# Side-chain preferences of a nanobody modelled against a PqqD family protein

A loop methionine, lying against two phenylalanines of the binder, was the most distinctive residue of the site. It belonged to the target, a PqqD family protein from Bacteroidia, and bordered strands rich in aliphatic side chains. The binder was a nanobody of 116 residues.

Target sequence: MDIETLYKLKSRFATLSIGSELILVPITANVAKMNELFTLNETGKFIWENIKENTTVLDLENSMIETFSVDNITAKRDIDLFLNKLATIFGQ

Starting nanobody sequence: QLQLVESGGGLVQAGGSLRLSCTASGSSYGMGWFRQGPGKEREFVAYINFSDGKPYYADSVKGRFTISRDNAKNTLYLQMNSLKSEDTAVYYCAALVKDGRVHFVWGKGTRVTVSS

Predicted structure:
Amino acid sequence: MDIETLYKLKSRFATLSIGSELILVPITANVAKMNELFTLNETGKFIWENIKENTTVLDLENSMIETFSVDNITAKRDIDLFLNKLATIFGQ
Amino acid sequence: QLQLVESGGGLVQAGGSLRLSCTASGSSYGMGWFRQGPGKEREFVAYINFSDGKPYYADSVKGRFTISRDNAKNTLYLQMNSLKSEDTAVYYCAALVKDGRVHFVWGKGTRVTVSS
């Protein structure tokens, strides 16, 4: 899944922070079964919250490097893993 | 365990209004309404986060339904205006809790029937 698709996906969820995690509550009739809640860990929460309308992959990588004190290779990998995981969960 | 008691359901003519209430026995992170119509799966109606008070609505009810909360009474409301026959369902109150994992606790439901 790319960043633009994720940005558009955000409107299909209510979000709630509990500690360092983000809970996604599905709120659209077109999403699969509405009984499931999705939990993002600290890294996933950060990525989700830092994607805005015009966020680039490079913007996101730089934000991750600064926040988590990781190198650019680790930031790219974590972003790719997160986007791939969302694609799997939401049937992308 | 958190208990939720719904009230306010009943029979109403199309175009009419009803107000549903849900009283919670304790605290939660947010509360909402879901509904299950005849022969349908349960679907989202409305939800509110208690941390920021931000409401969310299903597209099918947006502009007609309003979710609100009375913090002093631990009570969630759903004001339903301009009711349609498609709104006929059992309406369930749900509260978001964490007791190891995050999940919904559900009420037993209140029936709303919209007649033409």

All structures and binding effects were computed, and none was measured. Numbering runs sequentially along each chain and follows no antibody scheme. Residues belong to the binder unless assigned to the target.

In the starting model, F34 and F44 met that methionine, target M34, while the complementarity-determining regions (CDRs) and their neighbours supplied the other contacts. Each design was made from, and compared with, the best so far, termed the incumbent.

## 1. V97I and R101E

V97I and R101E altered CDR3 residues that had no steady contact with the target. Relative to the incumbent, they were predicted to leave complex formation unaffected, and neither was kept. The pose shifted and L96 lost target L37, but neither new side chain engaged the target, which may explain why even a charge reversal was tolerated.

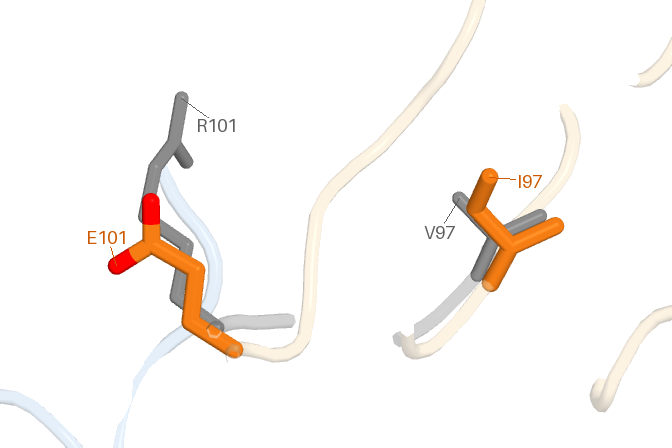
V97I and R101E, with the old binder laid onto the new pose, old side chains in gray and new in orange, and no target residue (blue in other close-ups) near enough to draw. Each close-up shows one of several predicted models, with close polar atoms joined by dashes; the text counts only contacts that most of the models share.

## 2. Y56F and F104Y

Y56F removed a hydroxyl from a ring just beyond CDR2 that touched target A14 and I27, while F104Y added one to a CDR3 ring lying on target V25 and L37. The variant was expected to bind about as well as the incumbent, which stayed. F56 held only target A14, and Y104 exchanged target V25 for target N35, which W106 also reached. Gains and losses may have cancelled.

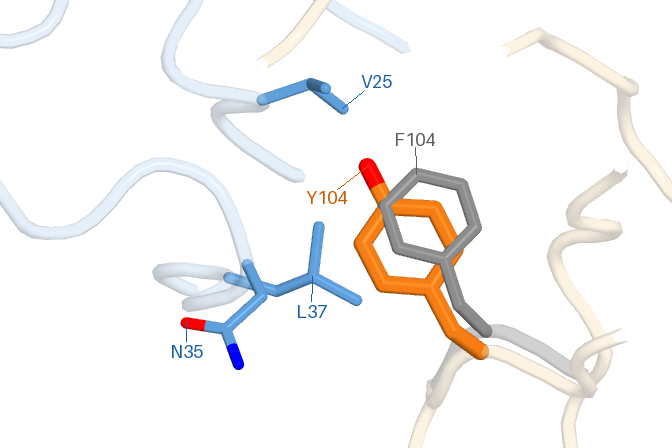
F104Y beside target V25, N35 and L37.

## 3. F104W

F104W enlarged the ring resting on target V25 and L37. In the model it seemed to help binding, and it was carried forward. Tryptophan preserved both contacts and added target N35. The broader indole probably spanned the strand and the adjacent loop, whereas tyrosine had reached further along the loop but left the strand.

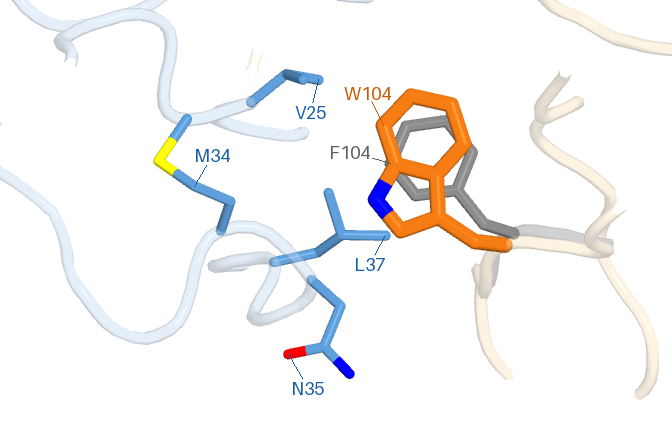
F104W beside target V25, M34, N35 and L37.

## 4. S51I and L96I

S51I replaced a CDR2 serine that grazed target L16, and L96I moved the branch point of a CDR3 side chain touching target L37. Predicted affinity stood above that of the incumbent, and both changes were retained. I51 now lay against target L16, and I96 reached target L16, V25 and L37. Y47 also gained target V25, and V102 gained target I18. Fuller burial of the aliphatic strands was the likely benefit, although neither change could be credited alone.

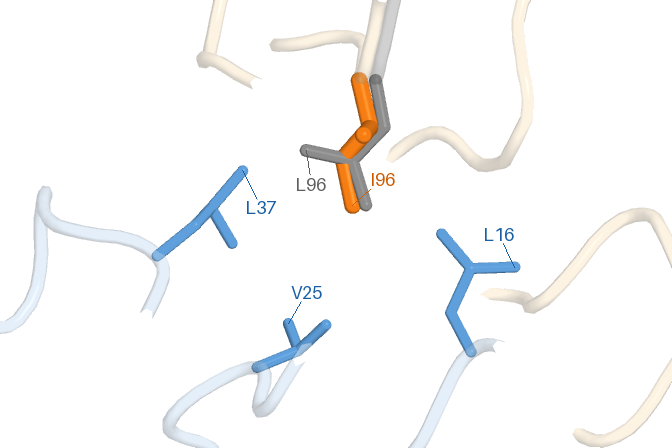
L96I among target L16, V25 and L37.

## 5. Y56K and H103Y

Y56K put a flexible cation in place of the ring on target A14 and I27, and H103Y enlarged a CDR3 residue at the fringe of target L37. This form performed worse than the incumbent in the prediction and was dropped. K56 kept only target A14, and Y103 made only glancing contacts. R101 gained a salt bridge to target E36 and V102 a backbone hydrogen bond to target L37, but F44, V102 and W106 lost target M34, I18 and N35, respectively. The polar gains apparently did not repay the lost packing.

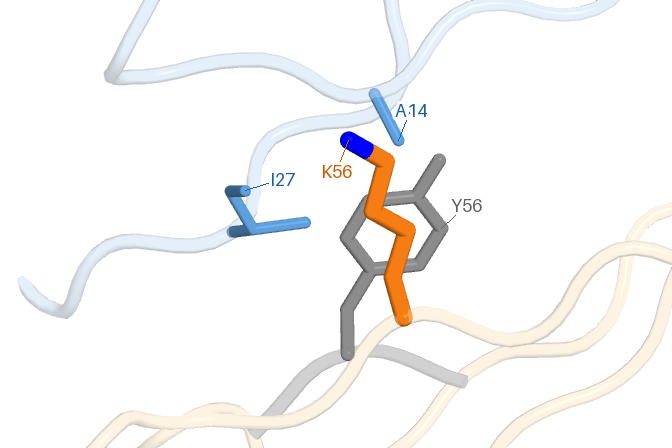
Y56K beside target A14 and I27.

## 6. K98Y and W104N

K98Y replaced a CDR3 lysine that skirted target I18 and E21, and W104N put a small amide where the indole covered target V25, N35 and L37. With both in place, the binder was predicted to fall far short of the incumbent, which remained. No reliable pose emerged. Loss of the indole's nonpolar surface was a plausible cause, but K98Y may have contributed.

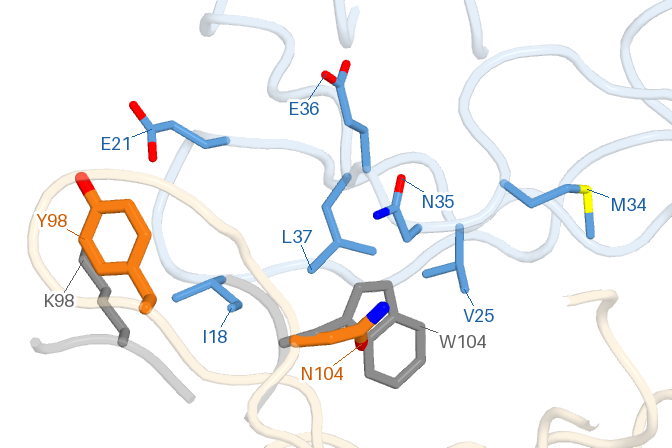
W104N and K98Y laid onto the earlier design's pose, near target I18, E21, V25, N35 and L37.

## 7. Y29R and Y47F

Y29R replaced a CDR1 ring lying on target L16 and I18, and Y47F removed the hydroxyl from a ring just before CDR2 that met target A14 and V25. Relative to the incumbent, the pair was predicted to favor complex formation, and both were adopted. Each new residue kept its predecessor's partners. N49 regained packing against target L16, while I51, I96 and V102 loosened from target L16, V25 and I18, respectively. These contacts did not explain the gain, though phenylalanine may have suited the nonpolar patch better.

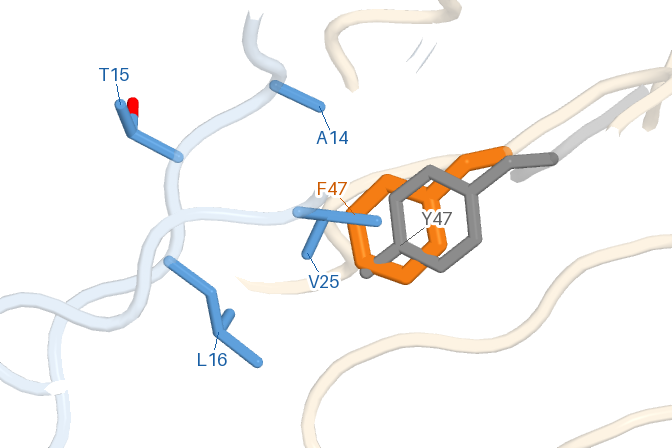
Y47F beside target A14, T15, L16 and V25.

## 8. I51P

I51P placed proline in CDR2, where isoleucine by then only brushed target L16 and S17. The variant was expected to bind about as tightly as the incumbent and was not taken up. P51 settled against target L16, while R29 traded its contact with target I18 for a hydrogen bond to the backbone of target S17, perhaps an even exchange.

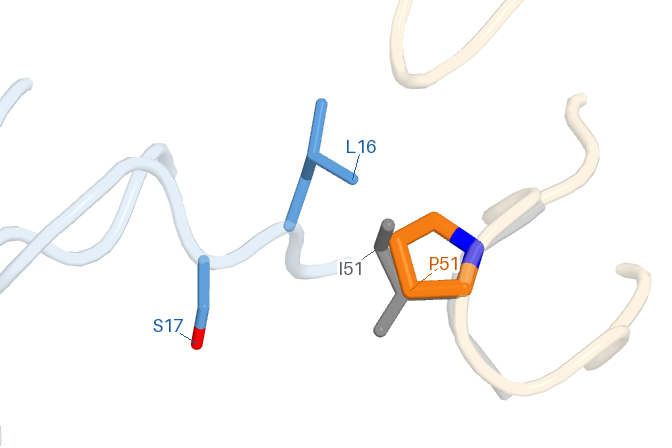
I51P beside target L16 and S17.

## 9. G30Y and Y56S

G30Y added a ring at a CDR1 glycine in marginal contact with target L16, and Y56S removed the ring on target A14. The pair seemed to hurt modelled binding severely and was discarded. Y30 took over target L16 and I18 from R29 and hydrogen-bonded to the backbone of target S17. S56 scarcely reached target A14, which F47 also lost. The added ring thus appeared mainly to displace a neighbour while the alanine was uncovered, although the two effects were not separated.

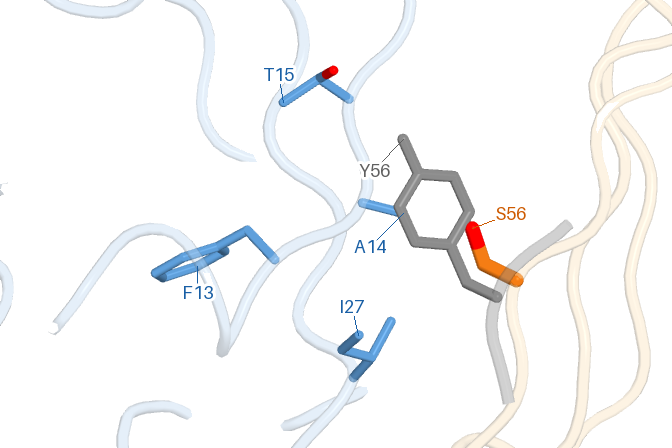
Y56S beside target F13, A14, T15 and I27.

## 10. I96M and W104M

I96M and W104M substituted methionine for the isoleucine on target L16 and L37 and the tryptophan on target V25, N35 and L37. Computed affinity stood far below that of the incumbent, and neither change was kept. The binder could not be placed with confidence. Methionine is nonpolar but flexible, so hydrophobicity without a defined shape was probably insufficient at one or both positions.

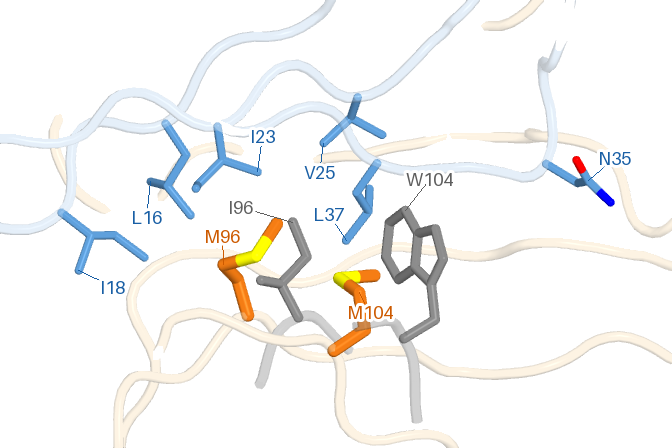
I96M and W104M with target L16, I18, I23, V25, N35 and L37.

## 11. F47Y and H103R

F47Y returned the hydroxyl to the ring on target A14 and V25, and H103R introduced a charge where histidine lightly touched target L37. This form performed far worse than the incumbent in the model and was set aside. Both positions kept their contacts, and only the packing of N49 against target L16 disappeared, which hardly accounted for so large an effect. Placing either polar group near nonpolar surface may have been costly.

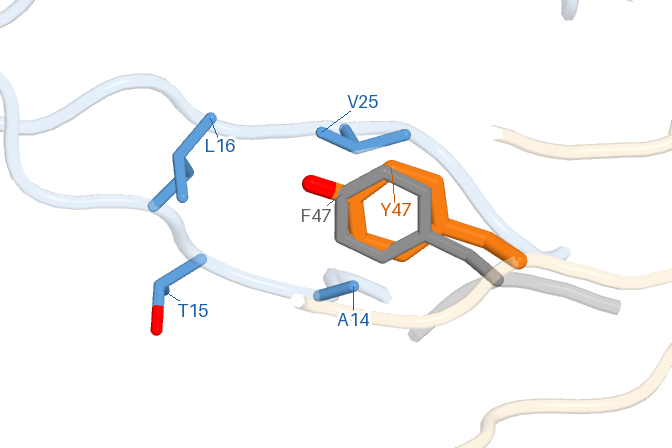
F47Y beside target A14, T15, L16 and V25.

## 12. I96W and H103F

I96W greatly enlarged the side chain between target L16 and L37, and H103F replaced the histidine at the edge of target L37. With these in place, the binder was predicted to underperform the incumbent by a wide margin, and both were rejected. No dependable pose was obtained. An indole may have been too bulky for a space that accommodated leucine and isoleucine, but a role for H103F was not excluded.

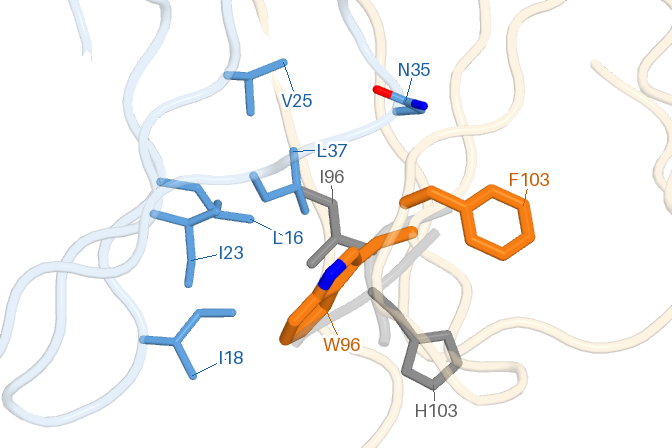
I96W and H103F with target L16, I18, I23, V25, N35 and L37.

## 13. F47L

F47L exchanged the ring on target A14 and V25 for a smaller aliphatic group. Relative to the incumbent, it was predicted to disfavor complex formation, so phenylalanine stayed. L47 touched only target V25, and I96 lost target L37. Leucine presumably lacked the reach to bridge both of the ring's partners.

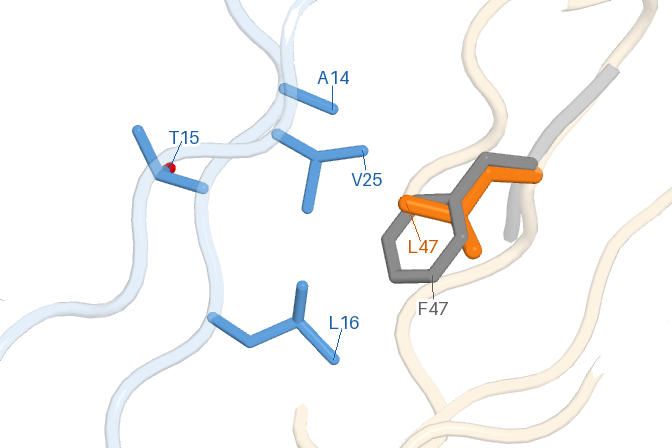
F47L beside target A14, T15, L16 and V25.

## 14. N49Y

N49Y replaced the CDR2 asparagine that hydrogen-bonded to the backbone of target T15 and lay against target L16. The variant was expected to bind far less tightly than the incumbent and was not retained. Y49 still met target L16, but the hydrogen bond was gone. R29 left target L16 and I18 and bonded instead to the backbone of target S17. The short amide probably satisfied the strand backbone in a way that the bulky phenol could not.

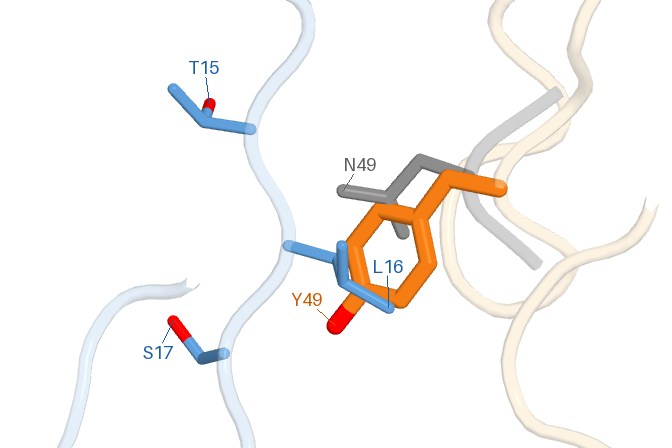
N49Y beside target T15, L16 and S17.

## 15. V102L and W104F

V102L lengthened the CDR3 side chain on target I23, and W104F reduced the ring covering target V25, N35 and L37. Together they seemed to hurt predicted binding greatly, and the incumbent stood. L102 added target L37, but both F104 and F47 lacked contact with target V25. Uncovering that valine was a likely cost, consistent with the earlier preference for tryptophan, though V102L may have deepened the loss.

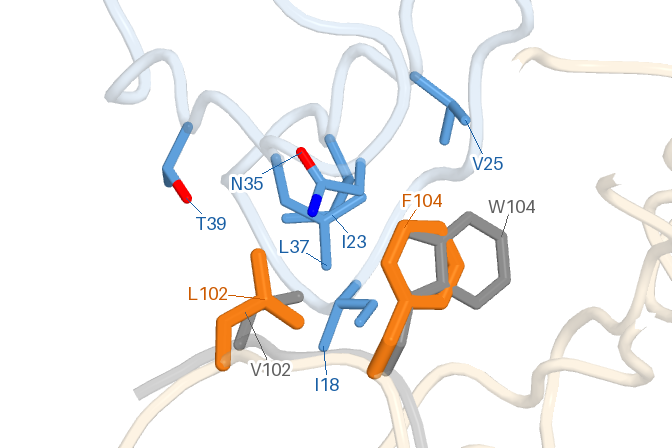
W104F and V102L with target I18, I23, V25, N35, L37 and T39.

## 16. N49M and W104S

N49M removed the amide bonded to the backbone of target T15, and W104S removed the indole from target V25, N35 and L37. Predicted affinity stood far below that of the incumbent, and the pair was abandoned. The model gave no trustworthy pose. Methionine could not be expected to replace the hydrogen bond, nor serine the ring's surface, so either change may have been responsible.

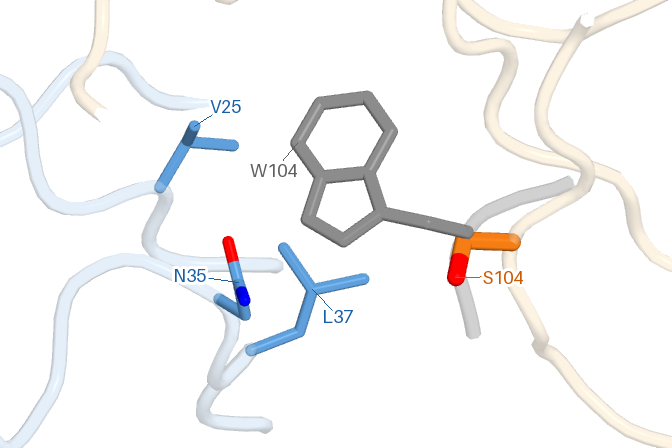
W104S laid onto the earlier design's pose, beside target V25, N35 and L37.

## The resulting interface

Design 7 was the best overall, carrying Y29R, Y47F, S51I, L96I and F104W. Its predicted binding ranked far above that of the start, and its interface was modelled with confidence.

Final sequence: QLQLVESGGGLVQAGGSLRLSCTASGSSRGMGWFRQGPGKEREFVAFINFIDGKPYYADSVKGRFTISRDNAKNTLYLQMNSLKSEDTAVYYCAAIVKDGRVHWVWGKGTRVTVSS

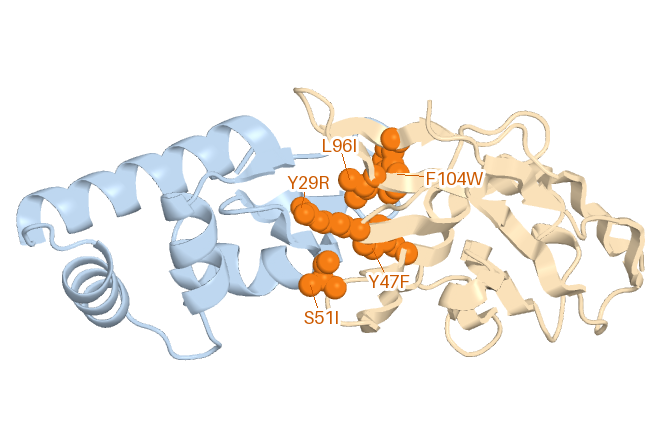
The whole final complex, with the target in pale blue, the binder in pale orange and side chains that differ from the start as orange spheres.

The predictions favored well-fitted nonpolar cover of the target's strands and adjoining loop, together with a hydrogen bond to the strand backbone. Single changes gave the clearest evidence: tryptophan at 104 across target V25, N35 and L37, phenylalanine over leucine at 47 on target A14 and V25, and asparagine at 49 for the backbone of target T15. Paired changes suggested a compact, branched isoleucine at 96, an aromatic ring at 56 and a ring without a hydroxyl at 47.

Around this core, F34 and F44 covered target M34, R29 lay along target L16 and I18, V102 met target I23, W106 met target N35, and K98 formed a salt bridge with target E21, although none was tested alone. Position 51 accepted isoleucine or proline, and positions 97 and 101 tolerated the changes tried.

The predictions disfavored designs with a smaller or flexible residue at 104, a bulky or flexible one at 96, no ring at 47 or 56, or no amide at 49. Every design that altered H103 also ranked lower, though always alongside another change. New contacts were generally not rewarded when the core packing or the hydrogen bond from N49 was given up for them.